# A nanobody against a loop-rich surface of a RidA family protein

The site on this RidA family protein poses a mixed chemical problem. Its loops present valine, proline and tyrosine alongside polar backbone, with acidic and basic side chains close by. A binder has to cover the nonpolar parts while compensating any polar group that it takes out of water.

Target sequence: MTTQRLTRVPAPVVPGISDSVIDTATGLVYVSGVYVPVPEDFARSTELTFRALEEALVRAGTDLSHLVRVNVYVKHLDEEKLQTYRRVRDSIISAEHMPASTLVGVHSLYNHATIEIDAIAVL

Starting nanobody (VHH): QVQLVESGGGLVQAGGSLRLSCAASGYTSSVRIYGWFRQAPGKEREGVAAMLTEDGETLYADSVKGRFTISRDKGKNTVYLQMDSLKPEDTATYYCAAFIGGFSPSGLLQWGQGTQVTVSS

Folding the sequences together gives this model.
């Protein structure tokens, strides 16, 4: 038991995924995609999604200042959404804690979400 | 589980008003977001309005801001959508939705049966 490499933070509502998985050998935390299915107010959707990410990191024992990487998935990405995402991100994550990042457009997201973020962090 | 039943749809002239109701029952204390979505023929379902149960904050799609108002009567477990200054473009089936599981990953979205709103020119 004390030699298990992976610690799984459970996702209590939905079977088939973990909230996050911690690799105890490296201290890396792998966070499942977070989203908040609200009407398309993209700025506020982005803010709530970062709040969901922060909540998930806290449940794993870390926080936004320990992000290593994010992957950002934006429904029907365009220039306005890109600029809105950047503005919101900058208001939440300080410059010295900015993670590595990939941002892509997608056709659709689960539960009609407009943005989803998954992440890797370190304890 | 949460059950959602919409009512109040109908036919209305452009510029008119309707009030939709969504009666919620079951384990309503688990709901973190109540929402209204709509789907016009041949179009994808889209979010219209939402209310966060934690603090009552409301969110609206740009296309309805200033015209639609979401509200909730906690005592009756009923969520409302007041629709004013209706346009033909608002014609759709309107669905009540409840998001269970908070902001955690993989929250579960529950739907009502929908109510038709038709706005004539």

All structures and outcomes described here came from calculation, and none was measured. Residues are numbered sequentially along each chain, without an antibody numbering scheme. At each step a script changed the incumbent, meaning the best binder so far, and the variant was compared with it.

In the starting model, the binder's CDR3 laid Phe99, Phe103 and Pro105 along the target loop from Ser32 to Pro37. CDR2 covered target Val38 and Pro39, the framework enclosed target His112, and several salt bridges joined the two chains.

## CDR2 and the base of CDR3

Step 1, L59M, left predicted binding about the same. Binder Leu59 in CDR2 rested against target Val38 and Arg44, and the longer, more flexible methionine kept both while reaching target Leu48. The extra reach brought no evident benefit, and the starting design remained the incumbent.

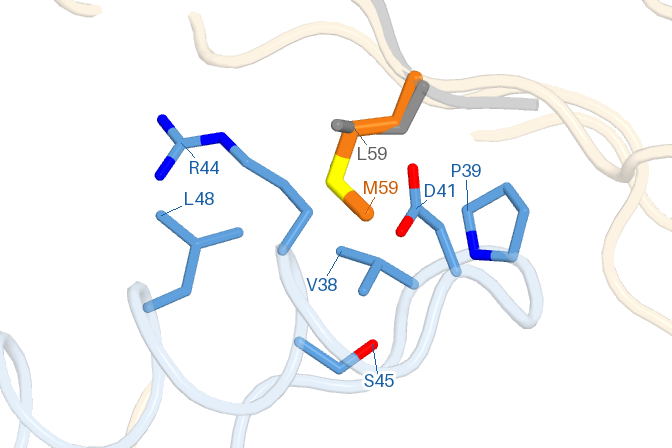
L59M near target Val38, Arg44 and Leu48, with the old side chain in gray, the new one in orange and target residues in blue. These views use one predicted model apiece and draw its polar contacts as dashes; the discussion ignores those that don't recur across predictions.

Step 2, L109I, was predicted to be harmless, with no gain. At the base of CDR3, leucine lay against target Asn111, and isoleucine touched target Pro37 as well. The two equally sized hydrophobic residues appeared interchangeable here, and leucine stayed.

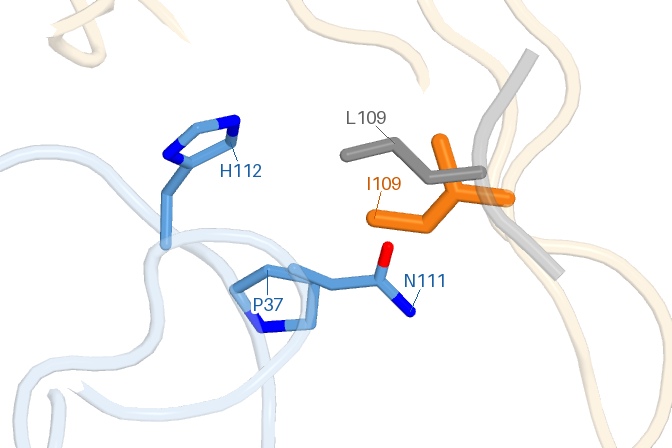
L109I beside target Pro37, Asn111 and His112.

## Where the CDRs meet the target loops

Step 3, I33D+A50V+S106D, was strongly disfavored by the calculation. In the incumbent, Ile33 of CDR1 grazed target Val36 and Val38, Ala50 of CDR2 sat against target Val38 and Pro39, and Ser106 of CDR3 brushed target Val13, Val14 and Tyr35. The variant could not be placed reliably on the target, so its contacts are unknown. Two new carboxylates near largely nonpolar surface may have been costly, but no single change could be blamed.

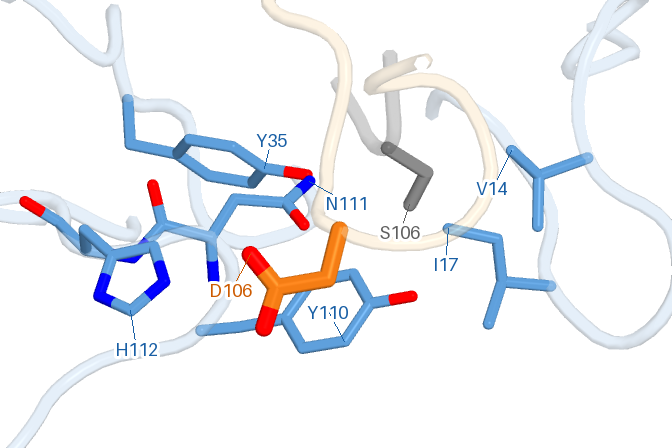
S106D, with the variant laid onto the earlier pose, near target Val14, Ile17, Tyr35 and Asn111.

Step 4, G107L, made no appreciable difference to predicted binding. Binder Gly107 in CDR3 had only glancing contact with target Val14, Tyr35 and Asn111, whereas leucine settled against target Pro37. This design apparently had room for a side chain there, but filling it earned nothing and the change was dropped.

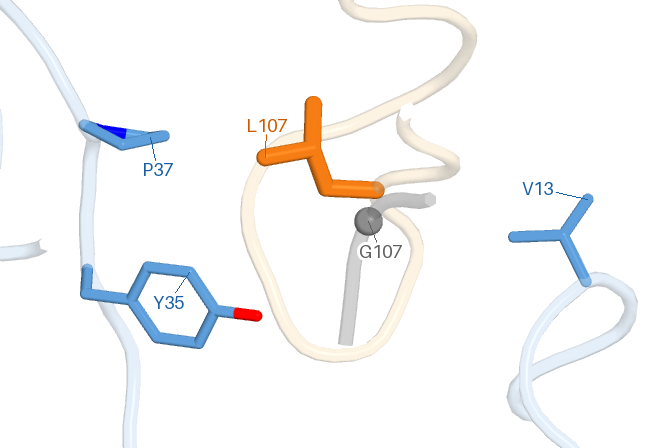
G107L with target Val13, Tyr35 and Pro37.

Step 5, S104K, was neither favored nor disfavored by the calculation. The CDR3 serine lay just within reach of target Asp19 and Arg59. Lysine formed a salt bridge with that aspartate but also brought its positive charge near the arginine. Attraction and repulsion may have canceled, and serine was retained.

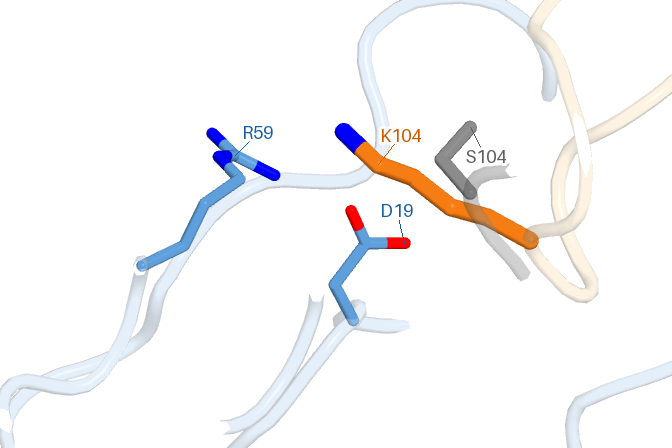
S104K with target Asp19 and Arg59.

Step 6, I33E, was expected to reduce affinity greatly. The CDR1 isoleucine had made only light contact with target Val36 and Val38, yet with glutamate no dependable model of the complex emerged. Both variants with an acid at binder position 33 behaved this way, which suggests that these valines offer a charge no compensation for lost water. The starting design was still the incumbent.

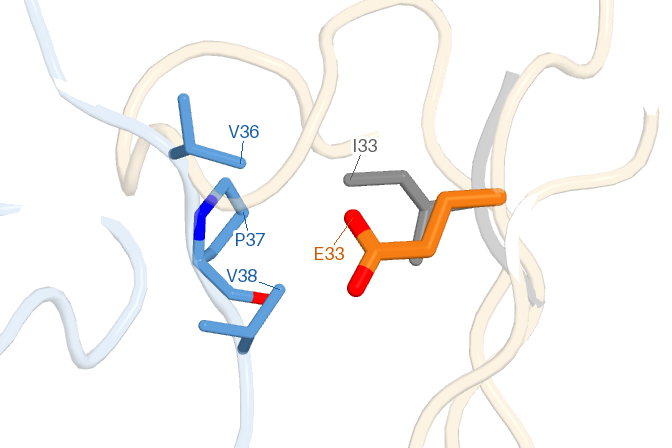
I33E, with the variant laid onto the earlier pose, beside target Val36, Pro37 and Val38.

## The middle of CDR3

Step 7, I100P, was neutral in the prediction and was not kept. Binder Ile100 only skimmed target Val13, and proline made no persistent contact at all. This side chain seemed to contribute little to the interface.

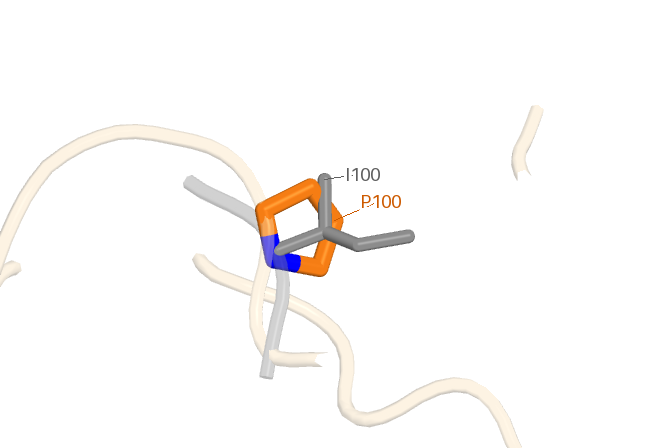
I100P, with no target residue close enough to be drawn.

Step 8, G102S, made predicted binding much stronger. Binder Gly102 had no lasting contact with the target, whereas the serine hydrogen-bonded to target Asp19. Binder Phe103 gained a backbone-to-backbone hydrogen bond with target Tyr35, and both it and binder Ile33 came to rest on target Pro37. Binder Arg32 also no longer sat near the like charge of target Arg51. Serine adds a hydroxyl and is less flexible than glycine, so it may have helped the whole loop settle into a better fit. This variant became the incumbent.

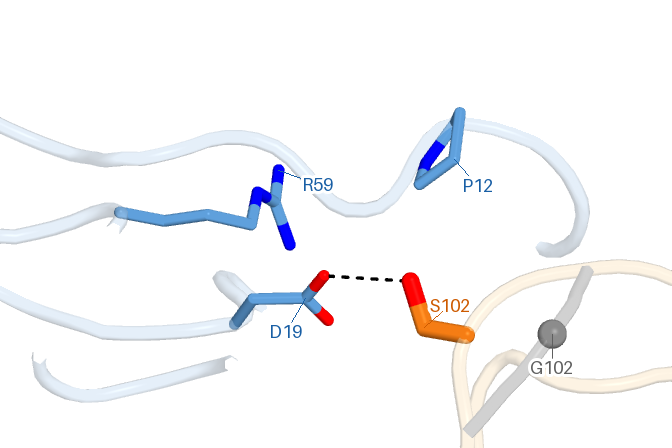
G102S, with the old binder laid onto the new pose, near target Pro12, Asp19 and Arg59.

Step 9, S104G, was predicted to be harmless but no improvement. In the new incumbent, binder Ser104 hydrogen-bonded to target Asp19 and, through its backbone, to target Tyr35. Glycine kept only the latter bond. Binder Ser102 and Ser106 also let go of target Asp19, and binder Phe103 lost its backbone bond, while binder Pro105 gained contact with target Ser32. The contacts do not explain why these losses cost so little. The incumbent stood.

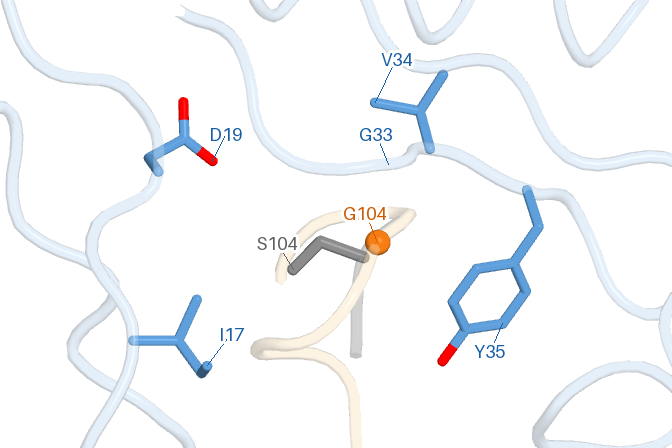
S104G among target Ile17, Asp19, Gly33 and Tyr35.

## CDR2 and CDR3 along target Tyr35 to Pro39

Step 10, L59V, was favored by the calculation. Leucine in CDR2 had touched target Val38 and Arg44, while the shorter valine lay against target Val38 and Pro39. Nearby, binder Glu57 gained a salt bridge with target Arg51. Since the longer methionine had been neutral earlier, a compact side chain may let CDR2 sit more closely on this loop. L59V was carried forward with G102S.

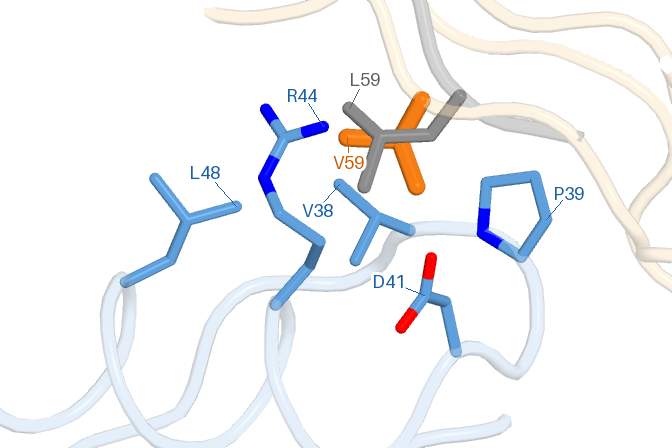
L59V near target Val38, Pro39 and Arg44.

Step 11, G107F, made predicted binding much weaker. Where the CDR3 glycine had scarcely met the target, phenylalanine pressed against target Tyr35 and Pro37 and formed backbone hydrogen bonds to target Tyr35 and Asn111. However, binder Phe99 lost its packing with target Tyr35, binder Phe103 lost its backbone bond to that residue, and binder Ser102 released target Asp19. The bulky ring probably made its own contacts at its neighbors' expense. The smaller leucine had been tolerated here, although that was before G102S. Glycine stayed.

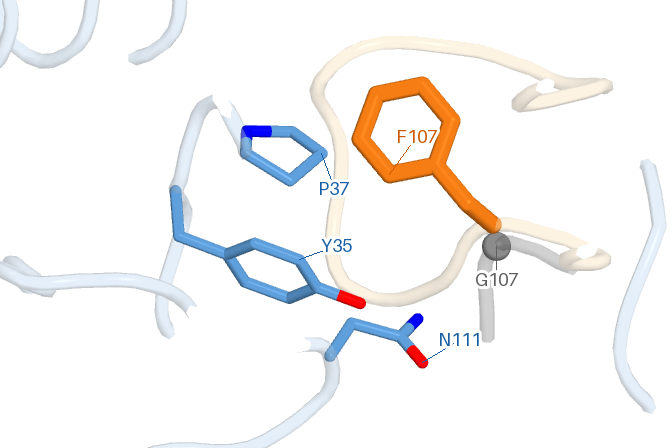
G107F beside target Tyr35, Pro37 and Asn111.

Step 12, F99L+F103Y+P105I, was predicted to be harmful. Within CDR3, Leu99 kept target Pro37 but lost target Tyr35, and Tyr103 kept its backbone bond and its packing with target Val36 and Ala52 but lost target Pro37. Binder Ile105 added target Tyr110 to the proline's contact with target Ile17, and binder Ser102 reached target Pro12. Reduced aromatic packing on the target loop may have outweighed these gains, though the changes were not tested separately. None was kept.

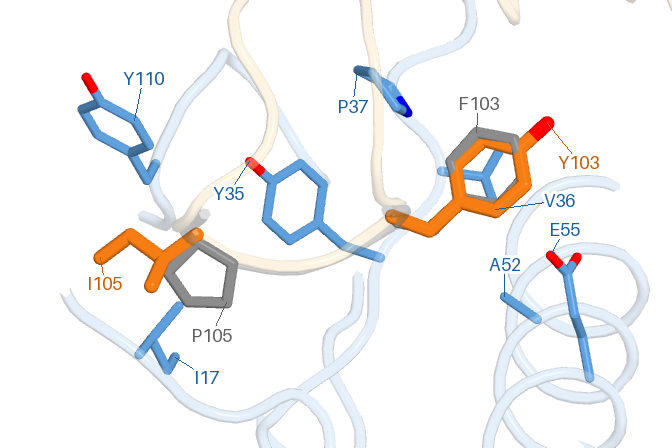
F103Y+P105I with target Ile17, Tyr35, Val36, Pro37, Ala52 and Tyr110.

## CDR3 and the surface around target Asp19 and Tyr35

Step 13, S104P, was heavily disfavored by the calculation. Proline lay against target Tyr35 but made neither of the serine's hydrogen bonds, to target Asp19 or Tyr35. Binder Ile33, Phe99 and Ser102 lost their respective contacts with target Pro37, Tyr35 and Asp19, and gains elsewhere, including a salt bridge from binder Glu44 to target Lys75, did not compensate. Because glycine had been tolerated, the likely cause was proline's constrained backbone and missing amide hydrogen, more than the loss of the hydroxyl.

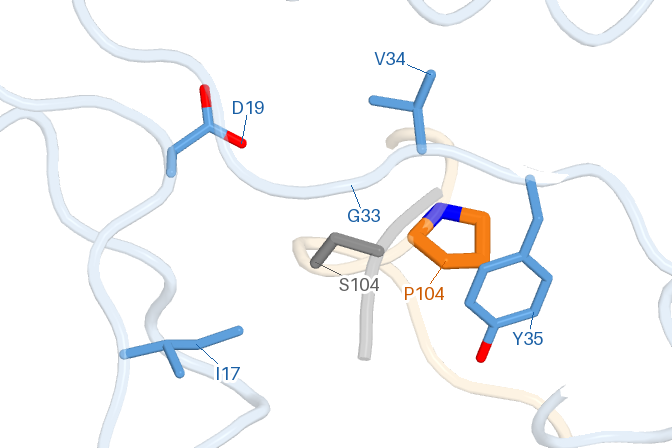
S104P near target Asp19, Gly33, Val34 and Tyr35.

Step 14, A50I+F99Y+F103K, was expected to reduce affinity sharply. Binder Lys103 gave up the phenylalanine's packing with target Val36, Pro37 and Ala52, and its backbone bonded to target Arg59 instead of Tyr35. Binder Ile50 traded target Pro39 for Glu40, while binder Tyr99 kept its packing and added a hydrogen bond to the backbone of target Tyr35. The whole nanobody shifted, breaking salt bridges from its Arg32 and Glu57 to target Glu55 and Arg51. Putting a charge in place of a well-packed ring is a plausible cause, but the other changes may have contributed. The incumbent was unchanged.

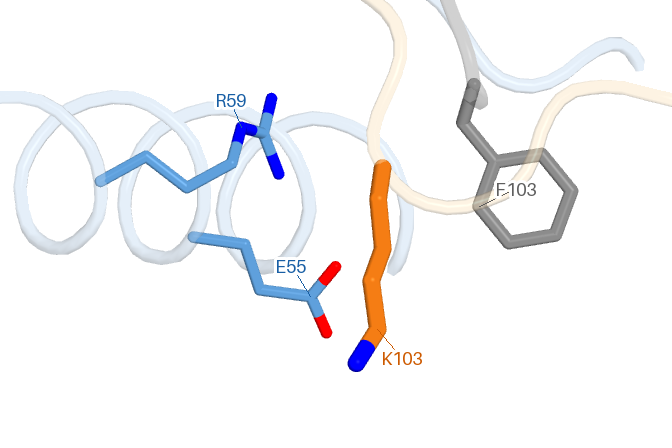
F103K, with the old binder laid onto the new pose, near target Glu55 and Arg59.

Step 15, I100V, left predicted affinity essentially where it was. Valine brushed target Val13 just as isoleucine had. As with proline earlier, this peripheral CDR3 position seemed indifferent to the change, which was not adopted.

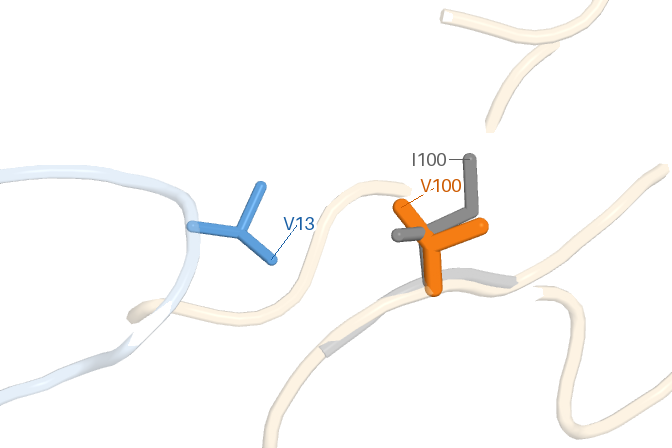
I100V beside target Val13.

Step 16, S104D, weakened predicted binding. Aspartate preserved the backbone bond to target Tyr35 but replaced the serine's hydrogen bond to target Asp19 with a close pairing of negative charges. Binder Ser102 and Ser106 lost their bonds to that residue too, and binder Glu54 came near target Glu55. Glycine had shed the same hydrogen bonds without penalty, so repulsion is the more likely explanation. The change was discarded.

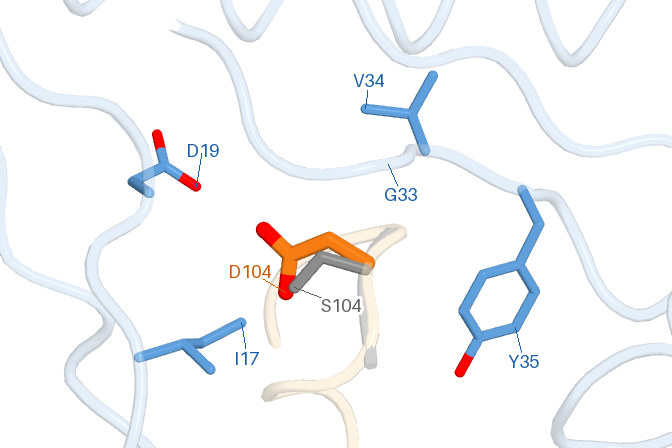
S104D with target Ile17, Asp19 and Tyr35.

Step 17, I100V+S104G+P105A, was expected to enhance affinity. Binder Val100 still only grazed target Val13. Binder Gly104 gave up the serine's bond to target Asp19 but paired backbone to backbone with target Tyr35, and binder Ala105 exchanged the proline's packing against target Ile17 for a similar pairing with target Gly33. Binder Ser106 nestled against target Asp19 as binder Ser102 released it, and binder Phe103 lost its backbone bond and its contact with target Pro37.

Alanine has the amide hydrogen that proline lacks, and an adjacent glycine may help the two backbones align. I100V and S104G had each been neutral alone, but P105A was never tried alone, so the gain belongs to the combination. All three changes were kept.

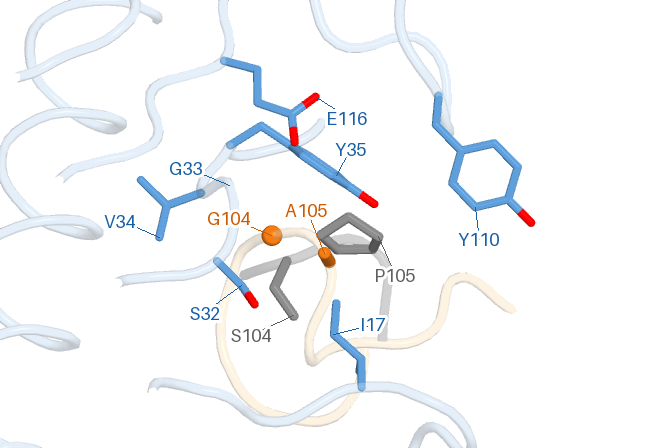
S104G+P105A along target Ser32, Gly33, Val34 and Tyr35.

## The whole interface

The best design overall carried L59V+I100V+G102S+S104G+P105A. Its predicted binding was much stronger than that of the starting nanobody, and its interface was modelled with confidence.

Final nanobody: QVQLVESGGGLVQAGGSLRLSCAASGYTSSVRIYGWFRQAPGKEREGVAAMLTEDGETVYADSVKGRFTISRDKGKNTVYLQMDSLKPEDTATYYCAAFVGSFGASGLLQWGQGTQVTVSS

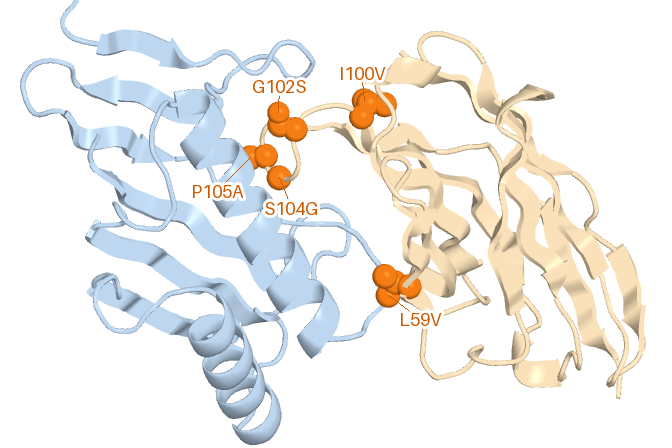
The whole final complex, with the target in pale blue, the binder in pale orange and side chains that differ from the start as orange spheres.

The predictions favor a binder that follows the target loop from Gly33 to Pro39 with both backbone hydrogen bonds and nonpolar packing. In CDR3, that meant serine at 102, the largest gain from a single change, and small residues at 104 and 105 able to pair with the target backbone. Binder Phe99 covered target Tyr35 and Pro37, and binder Phe103 covered target Val36 and Ala52. Both rings seem worth keeping, although they were only replaced in combinations. Along the same loop, the predictions favor nonpolar isoleucine at binder position 33 and compact valine at 59, with binder Ala50 left in place.

Around this core, the final model had binder Ser106 bonded to target Asp19, and binder Arg32, Glu57 and Lys65 paired with target Glu55, Arg44 and Asp41, respectively. Framework Phe37, Arg45 and Trp111 enclosed target His112. None of these positions was varied alone.

The calculations argue against acids at binder position 33, near the target's valines, or at 104, near target Asp19. They also disfavor proline at 104 and a bulky aromatic ring at 107, where new contacts came at the cost of the fit along the target loop.